# Fitting a minibinder to a DUF2507 domain-containing protein

A tryptophan on a helix is the landmark of this site on the target, a DUF2507 domain-containing protein from Bacillales. The site also offers leucines, an isoleucine and a proline, along with several charged side chains.

Target sequence: MKVTDQLSALLPTASIAYAERMNMPYLGYHLLRETLTQTLLGESESPILYWVGKNMGRKIPIQSANGIILPFIRLGLGQLDLLKESEQHLHYSLSHTIYPYMSQERLSRTLSLECGVIAGAIEEWQGKETLVQMELGQKGSVQIHVSF

Starting minibinder, 88 residues: GKVEFSSEMSLSRSKKGKLRSSLTFTVSVSDDDDDDDVVAEALRFLANALIDFADKNKDKLDQFSKDEAKGIAAMPKAGKRILKLLKQ

Backbone model:
Amino acid sequence: MKVTDQLSALLPTASIAYAERMNMPYLGYHLLRETLTQTLLGESESPILYWVGKNMGRKIPIQSANGIILPFIRLGLGQLDLLKESEQHLHYSLSHTIYPYMSQERLSRTLSLECGVIAGAIEEWQGKETLVQMELGQKGSVQIHVSF
Amino acid sequence: GKVEFSSEMSLSRSKKGKLRSSLTFTVSVSDDDDDDDVVAEALRFLANALIDFADKNKDKLDQFSKDEAKGIAAMPKAGKRILKLLKQ
């Protein structure tokens, strides 16, 4: 039986196999998420990152609300935990070792990418227009609310 | 050396008839050992691709979801910002 990688529509298969054997220093990842996108995009950061995320998420096939969890880990986007699933709503918590060291303002802007990825994947899976909103708490706590 | 840039736009429709869009940006670098500013060239190309993409879709914004239309509409400002940064 042929196994199709969930990420194969995002990245070349050879790149996935190679990259997953490597580690990136936290400082490099932080630079990209904290500084680069803010510098390049300015006040357009949130809407553009959400759009980018939706494009990425549509290319990540899932068959359940839990199906996005492994892709998040593999892409280094963080750990999602599904807290509640109902007919028209999903509730995840999102955690990442970097979040306690980021301001709420930065989290609200840069995590638009992650929200978009979830929106794209869920929209593709459910076939319904999907809205994802984040709720930020203390110490880098992130709650993700999905409506479809 | 030789550095090539390209962008590809694609449009499709969801099951409910909303437009979906994507933009793929590709950089190809051949055997060039100069220390030319490839990053600046890539950013200039990206900035112009964002502006062009938004322009090509400006009359179709009501066919996208609100969130996608907002992202597309924000692209010209981001592109112009990037171009300004490259002049500093």
């Amino acid at each position: 039986m042929k196994v199709t990688d969930q990420l194969s529509a995002l990245l070349p298969t050879a790149s996935i196999a190679y990259a997953e054997r490597m580690n990136m220093p936290y400082l490099g990842y932080h630079l990209l998420r904290e500084t680069l996108t803010q510098t390049l995009l300015g006040e357009s950061e949130s809407p553009i990152l959400y759009w980018v995320g939706k494009n990425m998420g549509r290319k990540i096939p899932i068959q359940s609300a839990n199906g996005i969890i492994l892709p998040f880990i593999r892409l280094g986007l963080g750990q999602l935990d599904l807290l509640k699933e109902s007919e028209q709503h999903l509730h995840y918590s999102l955690s990442h070792t970097i979040y306690p060291y980021m301001s709420q303002e930065r989290l609200s802007r840069t995590l638009s990418l992650e929200c978009g990825v979830i929106a794209g994947a869920i929209e593709e899976w459910q076939g319904k227009e999907t809205l994802v909103q984040m709720e930020l708490g203390q110490k880098g706590s992130v709650q993700i609310h999905v409506s479809f | 050396g030789k550095v090539e840039f390209s962008s590809e736009m694609s449009l499709s429709r969801s099951k409910k008839g909303k437009l979906r869009s994507s933009l793929t940006f590709t950089v190809s670098v051949s055997d060039d050992d100069d220390d030319d500013d490839v990053v600046a060239e890539a950013l200039r190309f990206l900035a112009n691709a964002l502006i062009d993409f938004a322009d090509k879709n400006k009359d179709k914004l009501d066919q996208f979801s609100k969130d996608e239309a907002k992202g597309i509409a924000a692209m010209p400002k981001a592109g112009k910002r990037i171009l300004k940064l490259l002049k500093q």

The binder's second helix lies along the target from T39 to R58, while its first helix and second strand also meet the tryptophan, target W51. Every structure and outcome here is computed, with nothing measured in the lab. Each candidate edits the best binder so far, which we call the baseline.

## 1. R20T/I82V

Binder R20 forms salt bridges with target E123 and E124 while lying against the like-charged target R58; binder I82 touches target L40. The pair is a probable large impairment to binding and is dropped. T20 and V82 still reach R58 and L40, but the bridges disappear and binder L43 leaves L40. The lost bridges are the likelier cause, though neither edit is isolated.

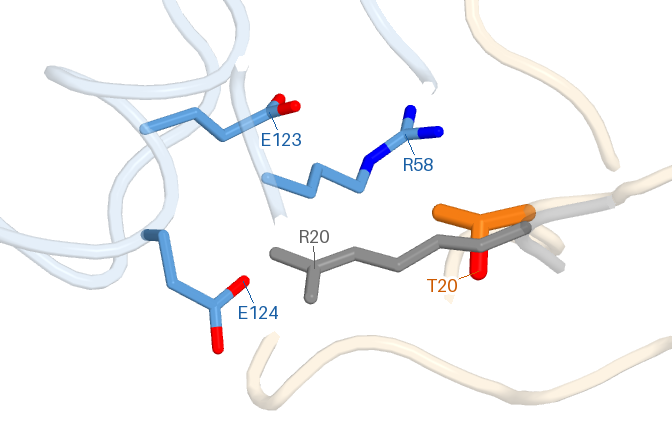
R20T, with the old side chain in gray, the new one in orange, and target R58, E123 and E124 in blue. These views use one predicted model apiece and draw its polar contacts as dashes; some don't hold up in repeat predictions, and the text doesn't count them.

## 2. A78M

Binder A78, on the second helix, rests against target L41. Relative to the baseline, A78M makes the predicted interaction far weaker. The binder can no longer be placed reliably, which suggests there is no room for a long side chain here.

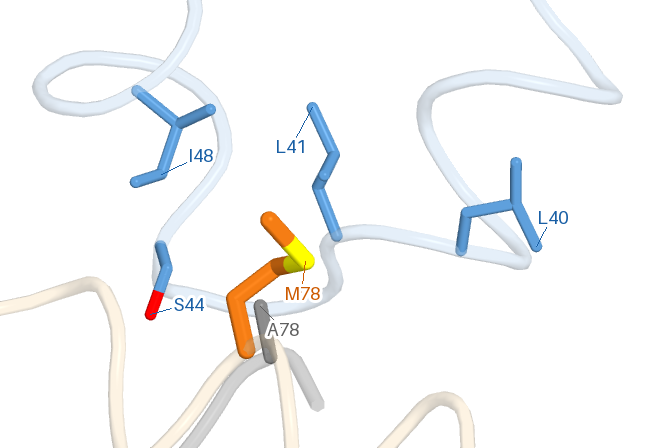
A78M with target L40, L41, S44 and I48.

## 3. S21G

Binder S21, on the second strand, hydrogen-bonds to target W51 and has a backbone hydrogen bond with target N55. S21G is expected to leave binding about as it is, so serine stays. Glycine retains only the backbone bond, and binder I72 now meets W51. The serine's bond to W51 seems dispensable, or the new packing compensates.

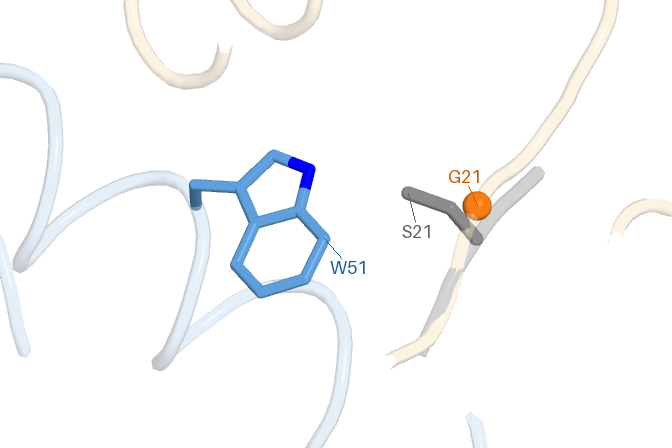
S21G beside target W51.

## 4. K16T/K70A

Binder K16, in a loop, grazes target G127, and binder K70, on the second helix, leans on target P47. In the K16T/K70A candidate, the modelled interaction is strengthened, and both edits enter the baseline. T16 and A70 only brush those partners, while binder E68 gains contact with target K54 and binder S65 loses target E129. Shedding positive charge may suit a surface bearing K54 and R58, but neither edit can be credited alone.

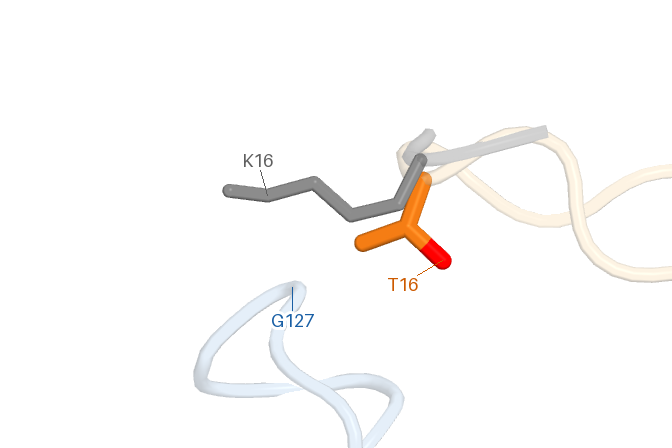
K16T beside target G127.

## 5. A70D/I82W

Binder A70 skims target P47, and binder I82 sits against target L40. The predicted effect of A70D/I82W is unfavorable for binding, so the baseline stands. D70 still skims P47, W82 contacts L40 and hydrogen-bonds to its backbone, and binder K15 reaches target G127. These gains do not explain the decline; either the new charge or the new bulk could be responsible.

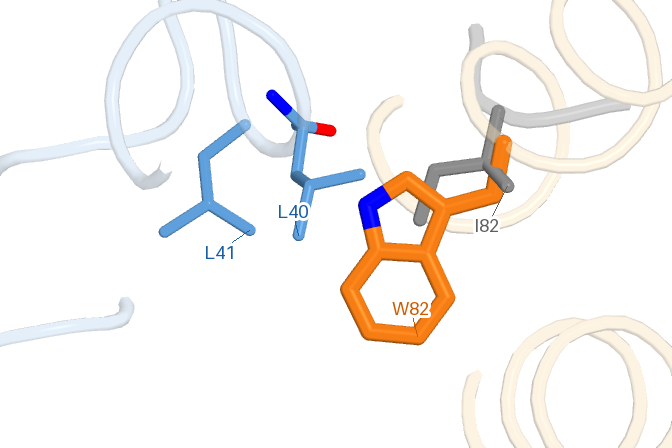
I82W with target L40 and L41.

## 6. F53H

Binder F53 reaches from the first helix to target W51. F53H is a probable improvement in binding and is carried forward. Histidine lies against the same tryptophan, so the contacts offer no clear explanation. A smaller, more polar ring may be better suited to the surroundings of the indole.

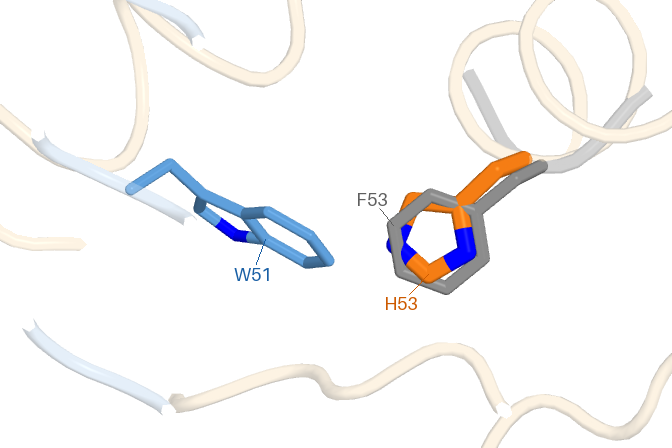
F53H beside target W51.

## 7. D67S/I72V

On the second helix, binder D67 touches target Y50 and now forms a salt bridge with target K54; binder I72 just reaches target W51. Relative to the baseline, the modelled interaction is neither stronger nor weaker, and neither edit is kept. S67 retains Y50 without the bridge. V72 settles against W51, while binder S21 and E68 lose their contacts with that ring, so gains and losses may cancel.

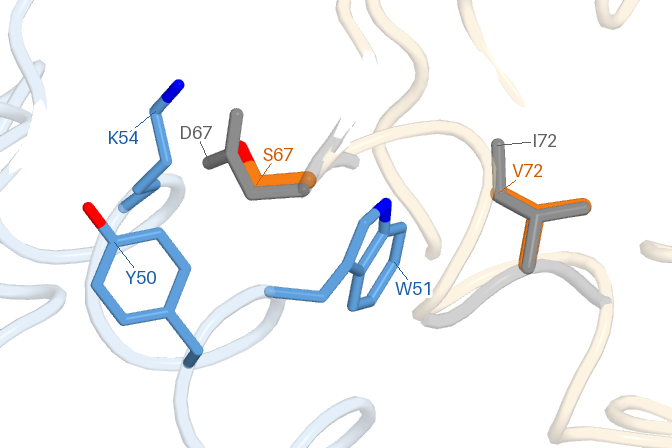
D67S/I72V with target Y50, W51 and K54.

## 8. D67S

Here only binder D67, the partner of target Y50 and K54, changes. D67S is expected to leave binding much the same, and aspartate stays. Serine again touches Y50 and gives up the salt bridge. That bridge appears to add little, perhaps because solvent competes for the charges.

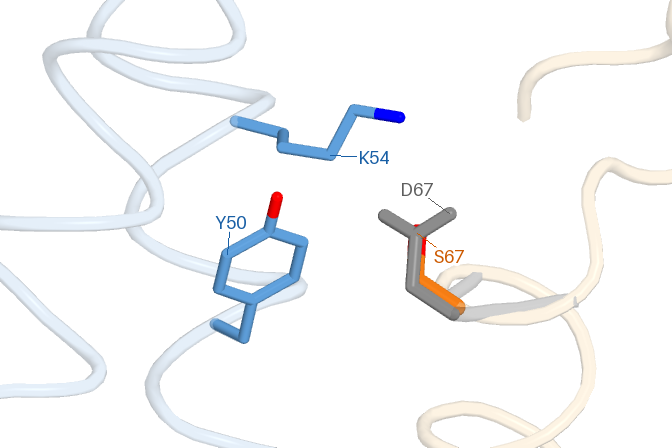
D67S with target Y50 and K54.

## 9. H53A

Binder H53 holds its ring against target W51. In the H53A candidate, the predicted interaction is weakened, so histidine remains. Alanine makes no lasting contact with the target. Since both phenylalanine and histidine reach W51, the likely cost is the missing ring.

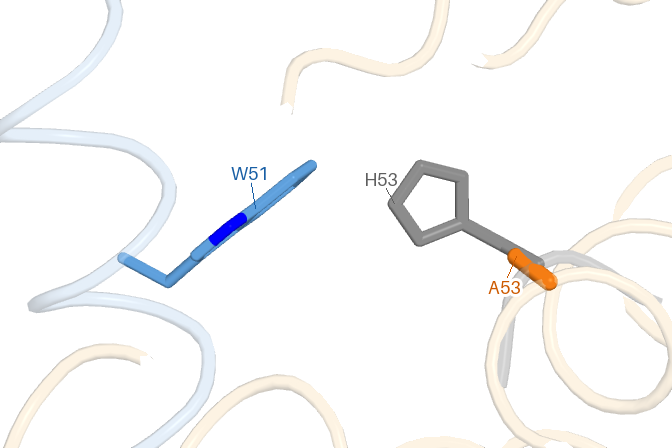
H53A beside target W51.

## 10. D55E

Binder D55, on the first helix, has no consistent partner on the target. The computed effect of D55E is neutral for binding, and it is not adopted. Glutamate finds no partner either, as seems reasonable for a conservative edit outside the interface.

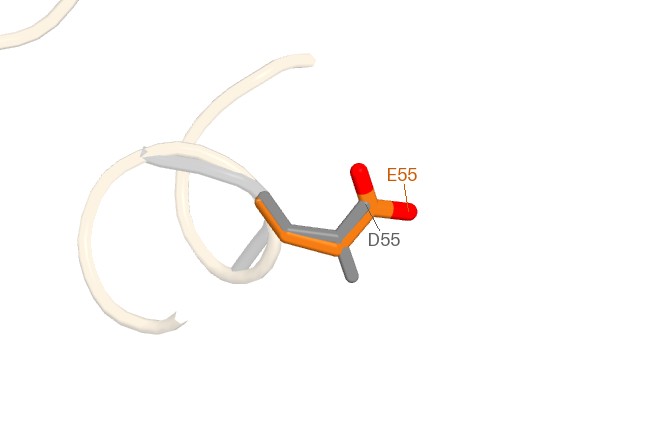
D55E, with no target residue near enough to draw.

## 11. S21H

Binder S21 makes its hydrogen bonds with target W51 and N55. S21H is a probable severe impairment to binding. Histidine contacts W51 but loses both bonds; binder H53 also leaves W51, and binder M75 leaves target I48. Because glycine is tolerated, the likely problem is bulk that disturbs the backbone bond and nearby packing.

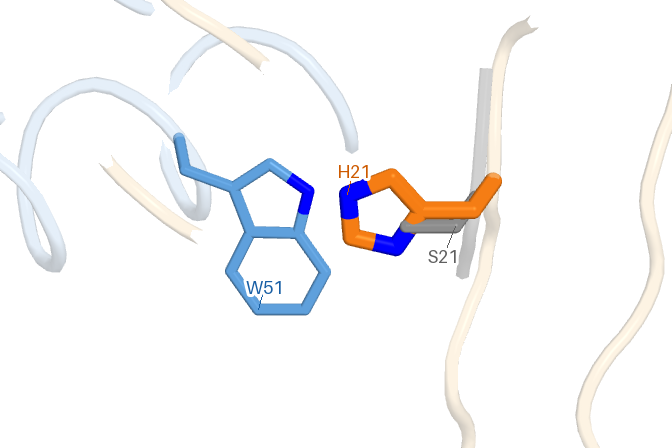
S21H beside target W51.

## 12. I72L/M75Y

Binder I72 lightly touches target W51, while binder M75 lies against both target I48 and W51. Relative to the baseline, I72L/M75Y makes the predicted interaction much weaker. No reliable binding arrangement emerges. A rigid tyrosine may not fit where flexible methionine does, although the leucine could contribute.

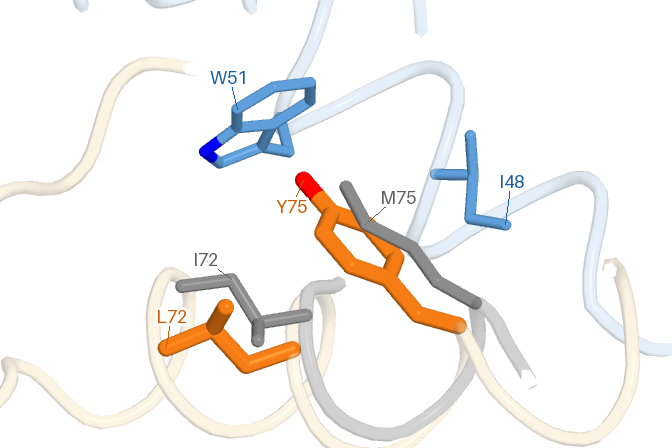
I72L/M75Y with target I48 and W51.

## 13. D67H/A78Y

Binder D67 engages target Y50 and K54, and binder A78 faces target L41. D67H/A78Y is expected to weaken binding greatly. The binder's placement becomes uncertain. Crowding at position 78 would agree with A78M, but histidine at 67 is not tested alone.

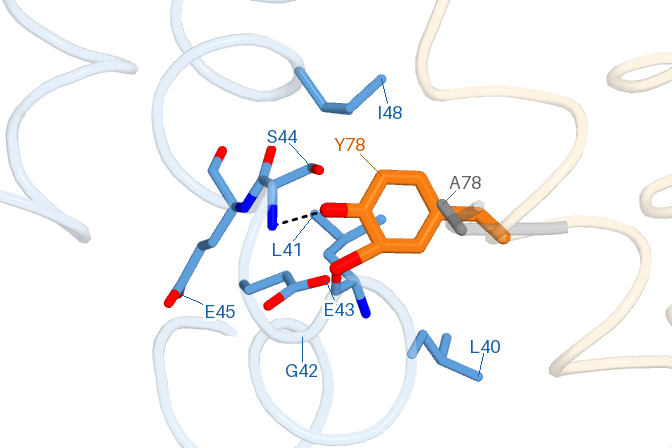
A78Y with target L40 through E45 and I48.

## 14. I82E

Binder I82 makes a hydrophobic contact with target L40. In the I82E candidate, the modelled interaction is sharply weakened, and the complex has no dependable geometry. Placing a carboxylate against leucine probably costs hydration without supplying a charged partner.

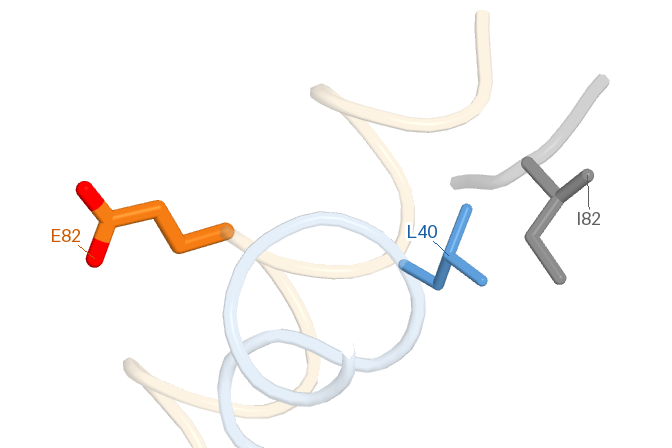
I82E laid onto the earlier design's pose, beside target L40.

## 15. K18S/L23F

On the second strand, binder K18 and L23 make glancing contacts with target E129 and W51, respectively. The predicted effect of K18S/L23F is strongly unfavorable for binding. Yet S18 hydrogen-bonds to E129 and F23 rests on W51, so the contacts do not explain the result. Losing a positive charge near E129 or crowding W51 are both possibilities.

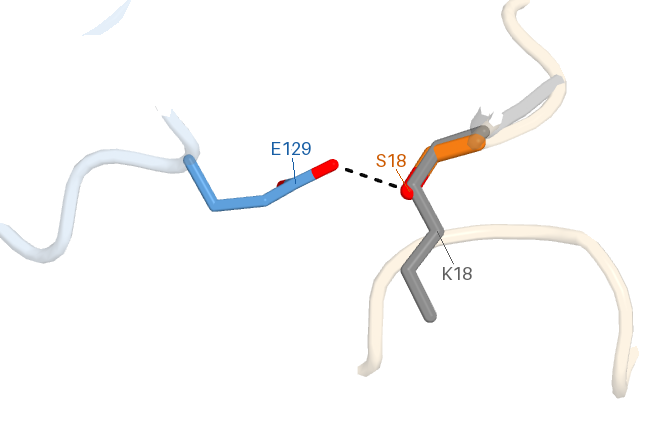
K18S beside target E129.

## 16. I51L/D67S

Binder I51, on the first helix, has no stable target contact; binder D67 meets target Y50 and K54. The pair is a probable wash for binding, and the baseline is unchanged. L51 stays out of contact, S67 keeps only Y50, and binder L43 regains target L40. Again the salt bridge from position 67 looks optional.

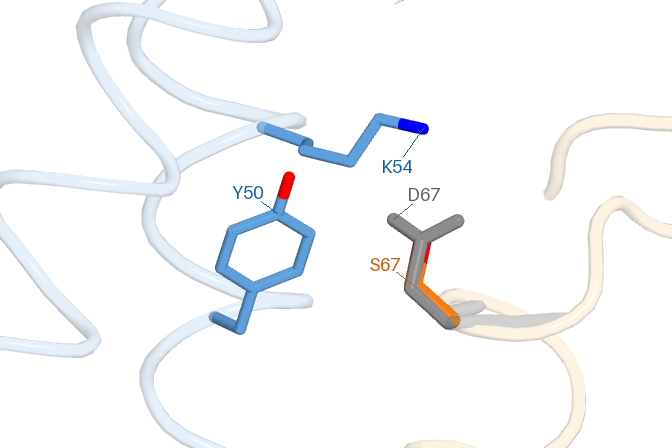
D67S with target Y50 and K54.

## 17. R81Y

Binder R81, on the second helix, hydrogen-bonds to the backbone of target T39 and lies across target L41 and G42. Relative to the baseline, R81Y makes the computed interaction weaker. Tyrosine contacts target L40 and G42 but loses the hydrogen bond. Arginine's flexible reach and hydrogen-bond donors probably suit this helix end better.

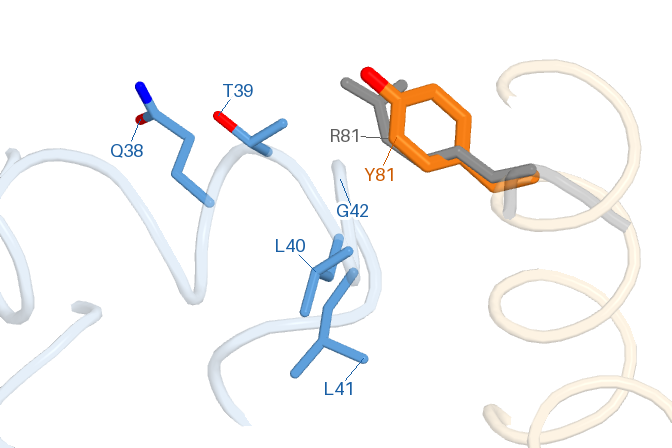
R81Y with target Q38 through G42.

## What this target wants from a binder

The best design carries K16T/F53H/K70A. It is predicted to bind far better than the start, and its interface is modelled with confidence.

Final sequence: GKVEFSSEMSLSRSKTGKLRSSLTFTVSVSDDDDDDDVVAEALRFLANALIDHADKNKDKLDQFSKDEAAGIAAMPKAGKRILKLLKQ

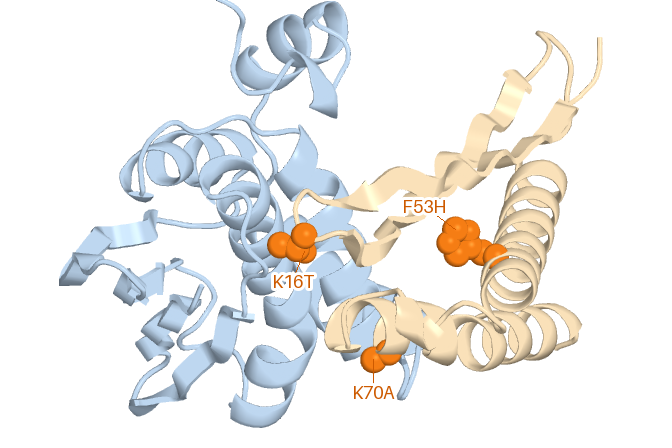
The final complex, with the target in pale blue, the binder in pale orange and side chains that differ from the start as orange spheres.

Around target W51, the predictions favor a ring at binder position 53, with histidine ahead of phenylalanine, and a small residue at 21 that preserves the backbone bond with target N55. Binder M75, spanning target I48 and W51, looks worth keeping, though it is changed only in a pair.

Along target T39 to G42, they favor a small alanine at binder position 78, a hydrogen-bonding arginine at 81 and a hydrophobic residue such as isoleucine at 82. Binder E68, A74, K77 and L85 also line the interface but are untested.

Among the charges, the predictions favor replacing binder K16 and K70 together and, less certainly, keeping binder R20, which pairs with target E124 in the final model. The salt bridge from binder D67 appears expendable. They argue against bulk at binder positions 21 and 78 and a negative charge at 82, and they show that an added contact need not mean better predicted binding.